# Substitutions in a minibinder against exodeoxyribonuclease 7 small subunit

The target was the exodeoxyribonuclease 7 small subunit from Candidatus Cloacimonadota.

Target sequence: MNPQEINTKISFEEAIQKLESVIDSLNNPAEPLQKLLDLYEEGVNYLNICKQRLSEAEAKVSILDQKLQEQNQTEP

Starting minibinder: MSEEEEEEEEEEEEEEDEEAARLAIRMLEPLLRELDPIARRLRKILGDERADELIRSIRRKLEANLRYYRRRLRRARA

Modelled complex:
Amino acid sequence: MNPQEINTKISFEEAIQKLESVIDSLNNPAEPLQKLLDLYEEGVNYLNICKQRLSEAEAKVSILDQKLQEQNQTEP
Amino acid sequence: MSEEEEEEEEEEEEEEDEEAARLAIRMLEPLLRELDPIARRLRKILGDERADELIRSIRRKLEANLRYYRRRLRRARA
């Protein structure tokens, strides 16, 4: 994780809400072209945060499942 | 302001409007596509109902935005 990503430690639910807010802003027909590009970049950033948090949750579940299986296997 | 200047401004506005609609569609389509694998992964963790609740609103807004800009693009070309 590079230093620039440290400031993006928001939760999955927070990232979804921020992405939804960006999508609401994209529904403004008066926005200039450059603003649309800026909003899209924000949206992609929040989408990537969603993916990262989801991967972290999946990894934690996998580790917990493995620990439970190891407990069952400690009986010879 | 002359009639010739008004015609030039109208042509520039039509080109910018068409370009903005094309850009918006190019941006929104990948975002909508990305929601499907996210929803599938969420379902495995949270169950179908809770995962769909988290994704439903943003999917609906993306679809509405795409319909709006696709309609706008057709008007600019007609």

Every structure and effect described here came from a computational prediction, and none was measured.

## Isoleucine, alanine and phenylalanine in place of Met27, Pro30 and Tyr69

In the binder's first helix, Met27 lay against target Leu36 and Tyr40, and Pro30 grazed Tyr40. Tyr69, in the second helix, hydrogen-bonded to the backbone of target Leu26. Predicted binding improved, and this mutant became the incumbent.

Ile27 kept methionine's partners and added Leu26, Ala30 settled against Tyr40, and Phe69 traded the hydrogen bond for packing against Leu26 and Asn27. Better nonpolar contact probably helped, as might removing a proline from a helix.

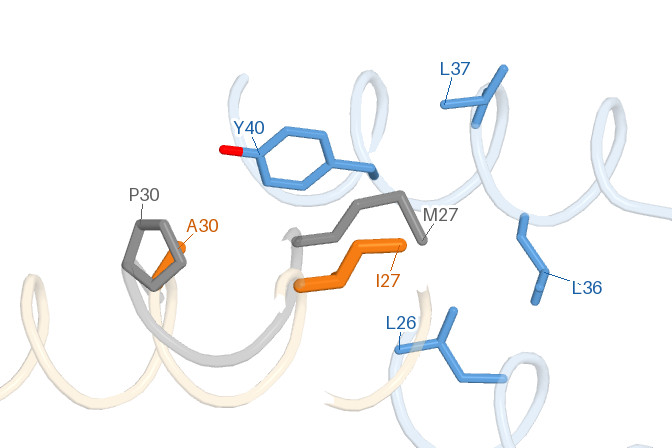
Isoleucine in place of Met27 and alanine in place of Pro30 near target Leu26, Leu36, Leu37 and Tyr40, with old side chains gray, new ones orange and target residues blue. Throughout, dashed lines are the polar contacts of just the one model drawn; the description keeps to bonds found in a majority of the models.

## Leucine, phenylalanine and asparagine in place of Ala20, Leu42 and Lys61

The binder's Ala20 skimmed target Leu33 and Leu36, while Leu42, farther along the first helix, met Phe12 and Leu54. Lys61, in the second, formed a salt bridge with target Asp24. With these substitutions, predicted recognition deteriorated sharply.

No reliable complex emerged, leaving no new contacts to inspect. Crowding and the loss of lysine's charge were both possible causes.

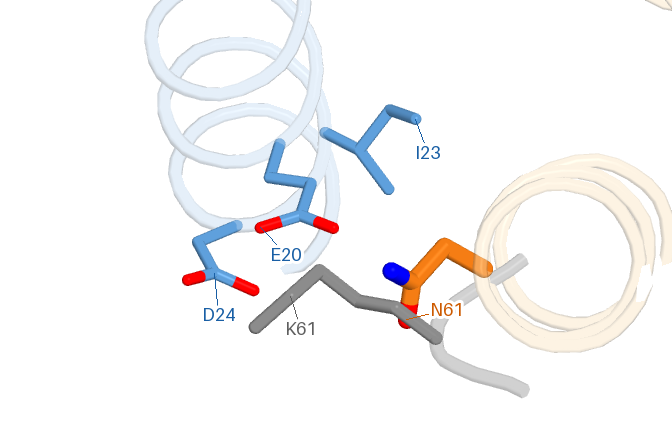
Asparagine in place of Lys61, with target Glu20, Ile23 and Asp24.

## Phenylalanine in place of Leu28 and Leu54, isoleucine in place of Asn65

On the binder, Leu28 touched target Leu26, Leu54 touched Phe12 and Glu13, and Asn65 touched Ile23. This more hydrophobic combination made modelled binding much worse.

Each new side chain kept its predecessor's partners, and Ile65 added Asn27. Elsewhere, binder Leu23 lost target Leu36 and Ile27 lost Leu26. The rings may have shifted the helices, but the contacts hardly explained so large a drop.

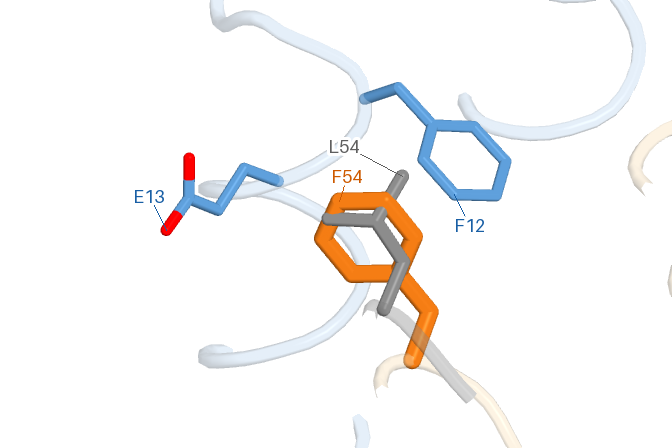
Phenylalanine in place of binder Leu54, with target Phe12 and Glu13.

## Glutamine, asparagine and methionine in place of Ala20, Leu28 and Leu54

The binder's Ala20 only just reached target Leu33 and Leu36, Leu28 rested on Leu26, and Leu54 on Phe12 and Glu13. The consequence of these substitutions was better predicted binding, and the mutant took over as the incumbent.

Gln20 lay against Leu33, Asn28 largely withdrew from Leu26, and Met54 retained leucine's partners. Binder Lys61 gained a salt bridge to target Glu20, and Asn65 hydrogen-bonded to the Ile23 backbone. Glutamine's reach and methionine's flexibility may have eased the fit, though neither was tested alone.

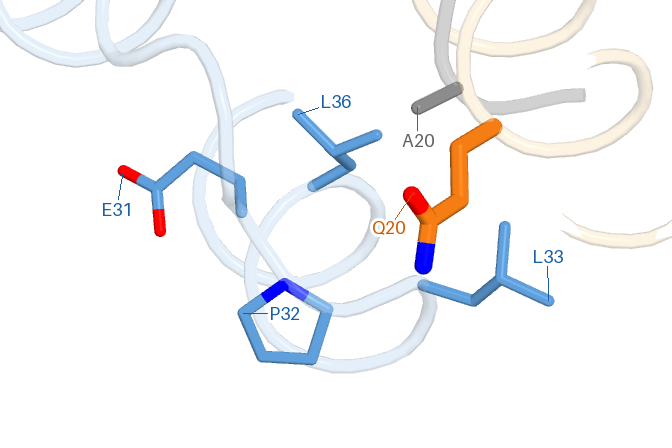
Glutamine in place of Ala20, with target Glu31, Pro32, Leu33 and Leu36.

## Glutamate, alanine and aspartate in place of Leu23, Leu42 and Tyr68

Binder Leu23 covered target Leu33, Leu36 and Leu37, Leu42 met Phe12 and Leu54, and Tyr68 leaned on Pro29 in the target's loop. Once they were replaced, computed recognition continued about unaltered, so the incumbent stayed.

Glu23 kept only Leu33, Ala42 kept only Phe12, and Asp68 merely brushed Asn27. Binder Ile38 picked up target Leu47 and Cys50, and Ile45 reached Ala57, which perhaps offset the losses.

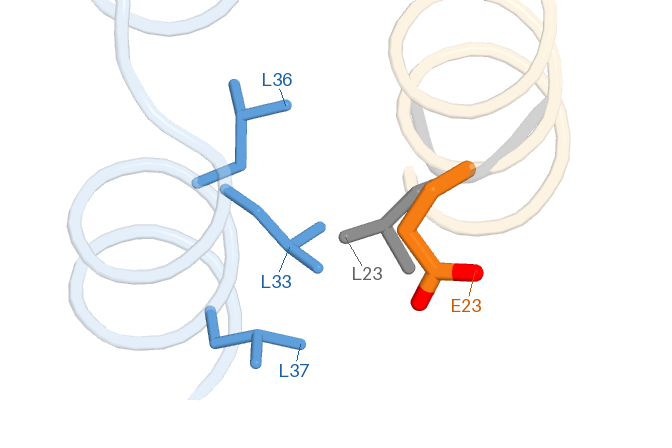
Glutamate in place of Leu23, with target Leu33, Leu36 and Leu37.

## Phenylalanine in place of Leu31, tyrosine in place of Ile58 and Lys61

The binder's Leu31 sat against target Tyr40. In its second helix, Ile58 contacted target Ile16, Leu19, Glu20 and Ile23, and Lys61 paired with Glu20 and Asp24. This aromatic set weakened predicted binding.

Phe31 reached additionally to Leu26, Gly43 and Leu47, but Tyr58 lost Ile16 and Tyr61 scarcely met the target. The extra packing apparently could not make up for lost salt bridges and added bulk.

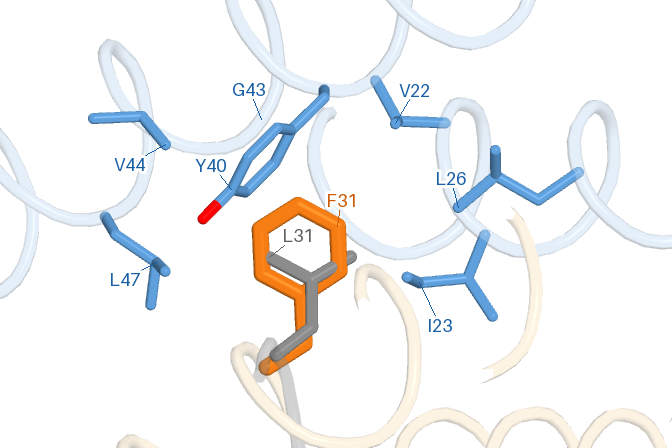
Phenylalanine in place of Leu31, with target Val22, Ile23, Leu26, Tyr40, Gly43, Val44 and Leu47.

## Glutamate, leucine and arginine in place of Ile38, Lys61 and Tyr68

Binder Ile38 nestled among target Phe12, Lys51 and Leu54, Lys61 bridged to Glu20 and Asp24, and Tyr68 touched Pro29. Here the consequence was far worse predicted binding.

The mutant could not be placed on the target with confidence. Plausibly, its charges were ill suited: it put an acid on a largely hydrophobic patch and removed a base from an acidic one.

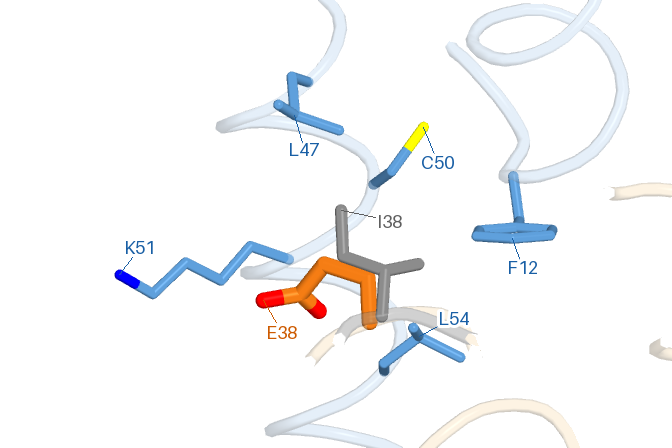
Glutamate in place of Ile38, with target Phe12, Leu47, Cys50, Lys51 and Leu54.

## Phenylalanine, glycine and tyrosine in place of Leu31, Ile45 and Asn65

The binder's Leu31 touched target Tyr40, Ile45 touched Glu58, and Asn65 lay against Asn27 while hydrogen-bonding to the Ile23 backbone. With these replaced, modelled recognition deteriorated.

Phe31 spread onto Leu19, Ile23, Gly43 and Leu47, and Tyr65 hydrogen-bonded to Asp24. Gly45 made no lasting contact, and binder Met54 lost target Phe12. Glycine may have loosened the first helix, or the rings may have displaced their neighbours.

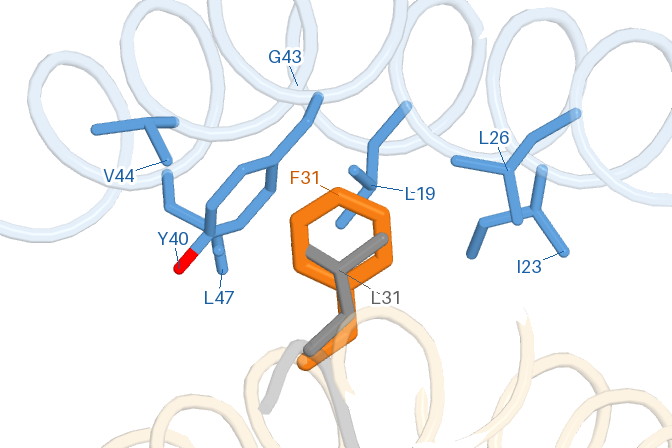
Phenylalanine in place of Leu31, with target Leu19, Ile23, Leu26, Tyr40, Gly43, Val44 and Leu47.

## Arginine, alanine and phenylalanine in place of Glu53, Ile58 and Tyr68

All sat in the binder's second helix. Glu53 had no regular partner, Ile58 contacted target Ile16, Leu19, Glu20 and Ile23, and Tyr68 met Pro29. The combination improved predicted binding and became the incumbent.

Arg53 stayed clear of the target, Ala58 only grazed it, and Phe68 kept Pro29. Binder Ser57 and Lys61 let go of target Glu20, while Gln20 gained Pro29, Leu36 and a hydrogen bond to the Asn28 backbone. The small alanine may have let the binder reseat, and arginine may have suited the target's net negative charge.

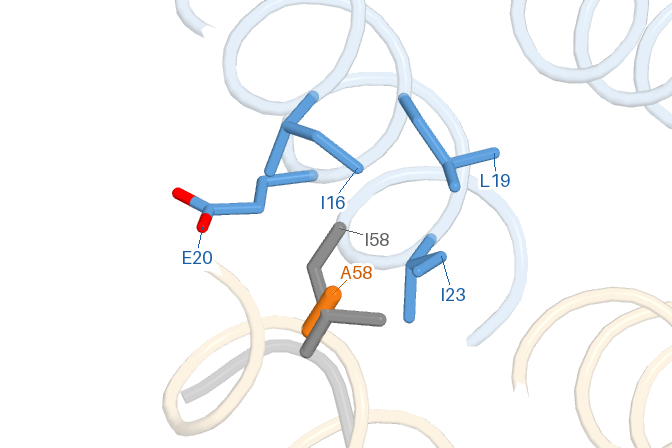
Alanine in place of Ile58, with target Ile16, Leu19, Glu20 and Ile23.

## Glutamate, valine and asparagine in place of Ala30, Phe69 and Arg72

Binder Ala30 rested on target Tyr40. Late in the second helix, Phe69 covered target Asn27 and Pro29, and Arg72 also met Pro29. The computed consequence was weaker binding.

Glu30 still touched Tyr40, but Val69 lost Asn27 and Asn72 hardly reached Pro29. Binder Gln20 also lost its hydrogen bonds to the target's loop backbone. The shorter side chains probably held that loop less well.

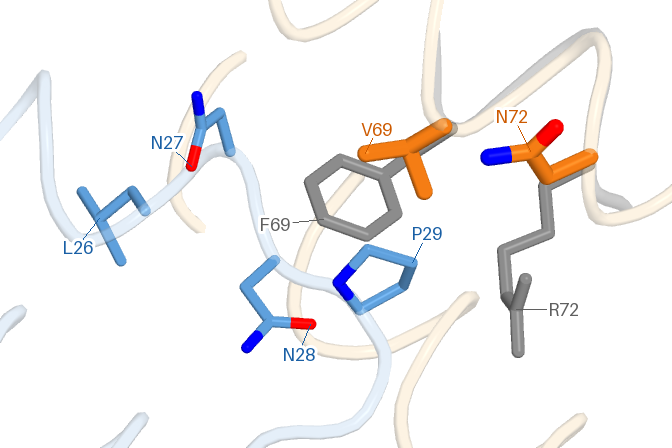
Valine in place of Phe69 and asparagine in place of Arg72, with target Leu26, Asn27, Asn28 and Pro29.

## Tyrosine, aspartate and threonine in place of Ile27, Leu42 and Phe68

The binder's Ile27 met target Leu26, Leu36 and Tyr40, Leu42 met Phe12 and Leu54, and Phe68 met Pro29. After these substitutions, predicted recognition declined.

Tyr27 exchanged Leu26 for Leu37, Asp42 kept only Phe12, and Thr68 left Pro29. Binder Leu23 lost target Leu36 and Leu37. Similar losses at 23, 42 and 68 had been tolerated earlier, so the likelier culprits were tyrosine's bulk or aspartate's charge beside Phe12.

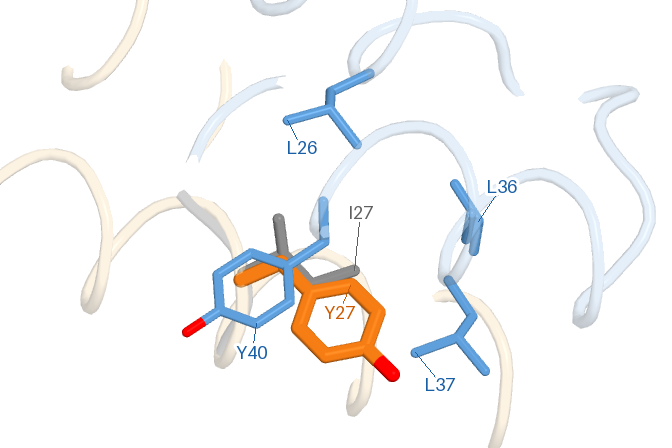
Tyrosine in place of Ile27, with target Leu26, Leu36, Leu37 and Tyr40.

## Aspartate, arginine and threonine in place of Glu34, Met54 and Ile55

Binder Glu34 touched target Leu47 and formed a salt bridge with Lys51. Met54 lay against target Phe12 and Glu13, and Ile55 against Phe12 and Ile16. This set left modelled binding about the same and was not carried forward.

Asp34 preserved glutamate's interactions. Arg54 kept Phe12 and paired with Glu13, while Thr55 lost contact. The new salt bridge may have balanced the missing hydrophobic packing.

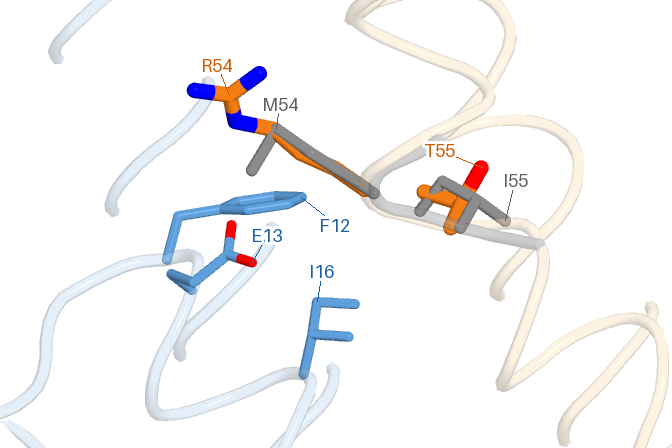
Arginine in place of Met54 and threonine in place of Ile55, with target Phe12, Glu13 and Ile16.

## Methionine, proline and glutamate in place of Leu31, Ile38 and Leu62

The binder's Leu31 now fitted against target Tyr40, Gly43 and Leu47, Ile38 against Phe12 and Lys51, and Leu62 against Ile23. The predicted consequence was poorer binding.

Met31 swapped Gly43 and Leu47 for Leu19 and Leu26, Pro38 lost Phe12, and Glu62 remained on Ile23. Proline may have distorted the first helix, and a carboxylate against isoleucine was probably costly too.

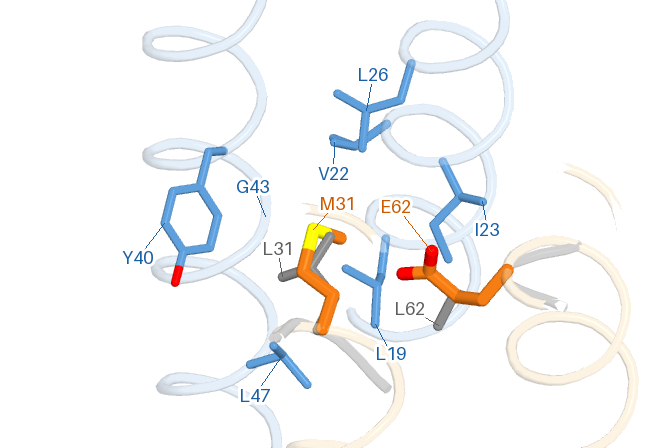
Methionine in place of Leu31 and glutamate in place of Leu62, with target Leu19, Val22, Ile23, Leu26, Tyr40, Gly43 and Leu47.

## Proline, threonine and glutamine in place of Leu35, Ser57 and Phe69

Binder Leu35 brushed target Ile16, Leu19 and Leu47, Ser57 brushed Glu20, and Phe69 covered Asn27 and Pro29. With these substitutions, computed recognition fell steeply.

No trustworthy binding arrangement was found. Proline cannot donate a backbone hydrogen bond, so it may have disrupted the first helix, although losing the ring at 69 could also have contributed.

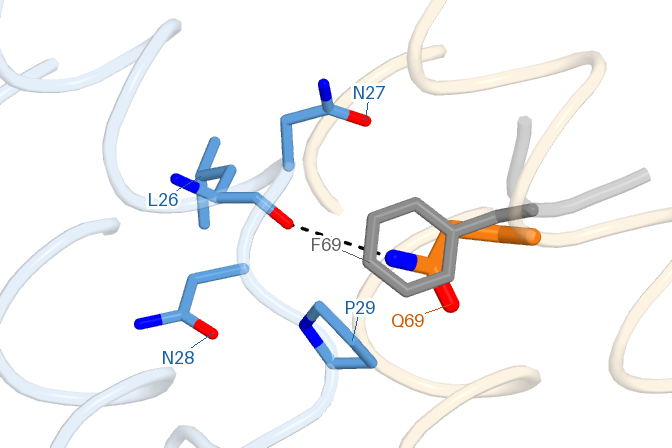
Glutamine in place of Phe69, with target Leu26, Asn27, Asn28 and Pro29.

## Threonine, valine and glutamate in place of Glu3, Ile38 and Arg43

Of these residues in the binder's first helix, only Ile38 consistently touched the target, at Phe12 and Lys51. The combination left predicted binding essentially unchanged, and the incumbent remained.

Thr3 and Glu43 stayed out of the interface. Val38 kept isoleucine's partners and added target Leu54, suggesting that a slightly smaller branched hydrophobe sufficed.

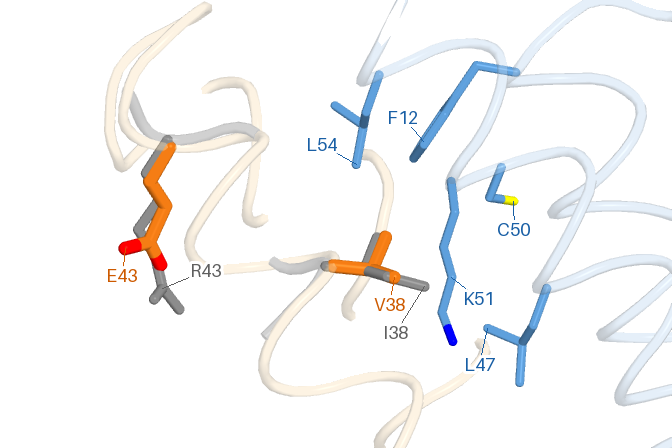
Valine in place of Ile38 and glutamate in place of Arg43, with target Phe12, Leu47, Cys50, Lys51 and Leu54.

## Phenylalanine, tryptophan and tyrosine in place of Ala24, Ile55 and Phe68

The binder's Ala24 skimmed target Leu36, Ile55 met Phe12 and Ile16, and Phe68 met Pro29. The consequence of enlarging them was weaker modelled binding.

Phe24 extended to Leu26, Asn28 and Pro29, and Trp55 to Leu47 and Cys50, while Tyr68 drew back from Pro29. Binder Gln20 lost target Leu33, Leu36 and its hydrogen bond to Asn28. The ring at 24, a helical turn away, may have crowded it out.

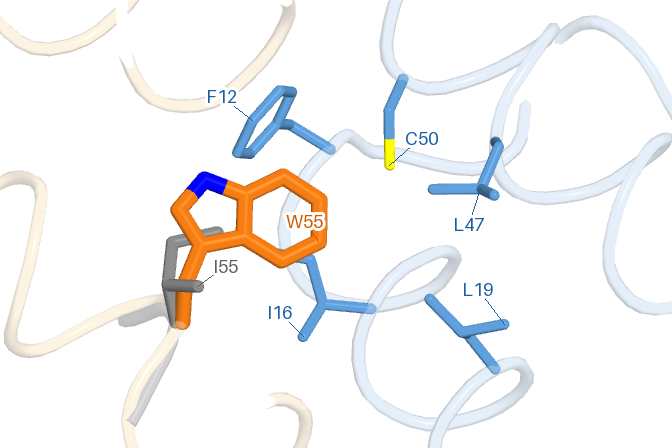
Tryptophan in place of Ile55, with target Phe12, Ile16, Leu19, Leu47 and Cys50.

## Arginine, glutamate and leucine in place of Ala58, Lys61 and Phe69

Binder Ala58 grazed target Glu20 and Ile23, Lys61 touched Ile23 and paired with Asp24, and Phe69 covered Asn27 and Pro29. With these replaced, predicted recognition deteriorated.

Arg58 gained a salt bridge to Glu20 and a hydrogen bond to the Ile16 backbone. However, Glu61 brought negative charge close to Glu20 and Asp24, and Leu69 left Pro29. Repulsion and poorer loop packing likely outweighed the gains.

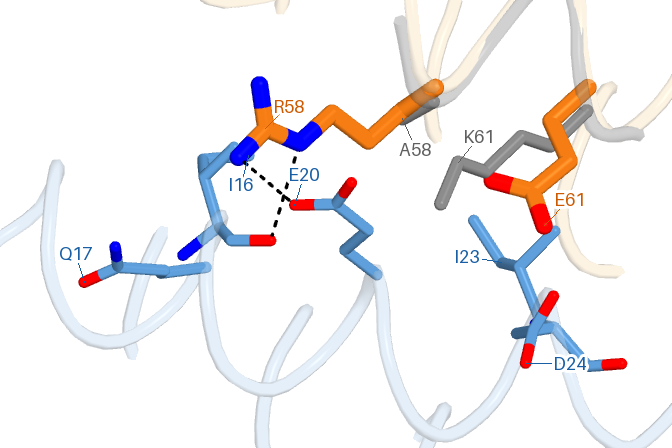
Glutamate in place of Lys61 and arginine in place of Ala58, with target Ile16, Gln17, Glu20, Ile23 and Asp24.

## The resulting design and the target's preferences

The best design was the mutant that introduced Arg53, Ala58 and Phe68, and it also carried Gln20, Ile27, Asn28, Ala30, Met54 and Phe69. It was predicted to bind far better than the start, with a confidently modelled interface.

Final sequence: MSEEEEEEEEEEEEEEDEEQARLAIRINEALLRELDPIARRLRKILGDERADRMIRSARRKLEANLRFFRRRLRRARA

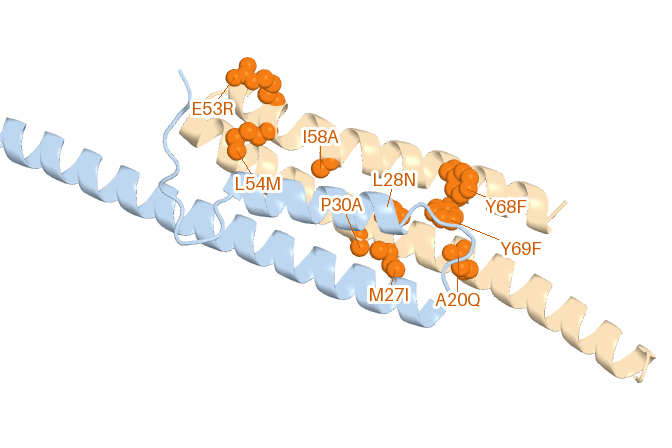
The final complex, with the target pale blue, the binder pale orange and side chains that differed from the start as orange spheres.

Substitutions always came in groups, so single-position preferences remained inferences. The predictions favored medium-sized hydrophobes on the binder's first helix: Ile27 and Leu31 against target Tyr40 and its neighbours, and isoleucine or valine at 38 against Phe12. Binder Leu23, Leu42 and Ile55 extended that surface but proved replaceable in some combinations. Methionine or arginine suited binder position 54, and alanine sufficed at 58.

At the target's loop from Asn27 to Glu31, the predictions favored binder Gln20 and Phe69, supported by Asn65, Phe68 and Arg72. They also favored complementary charges: an acid at binder position 34 facing target Lys51, and Lys61 facing Asp24. Binder Arg41, never varied, paired with target Glu58.

Every mutant that replaced Leu31, Lys61 or Phe69 was predicted to bind worse. The predictions also argued against helical prolines, acids at 38 or 61, and large rings at 24, 27, 31, 54, 55 or 58, even when those rings touched more of the target.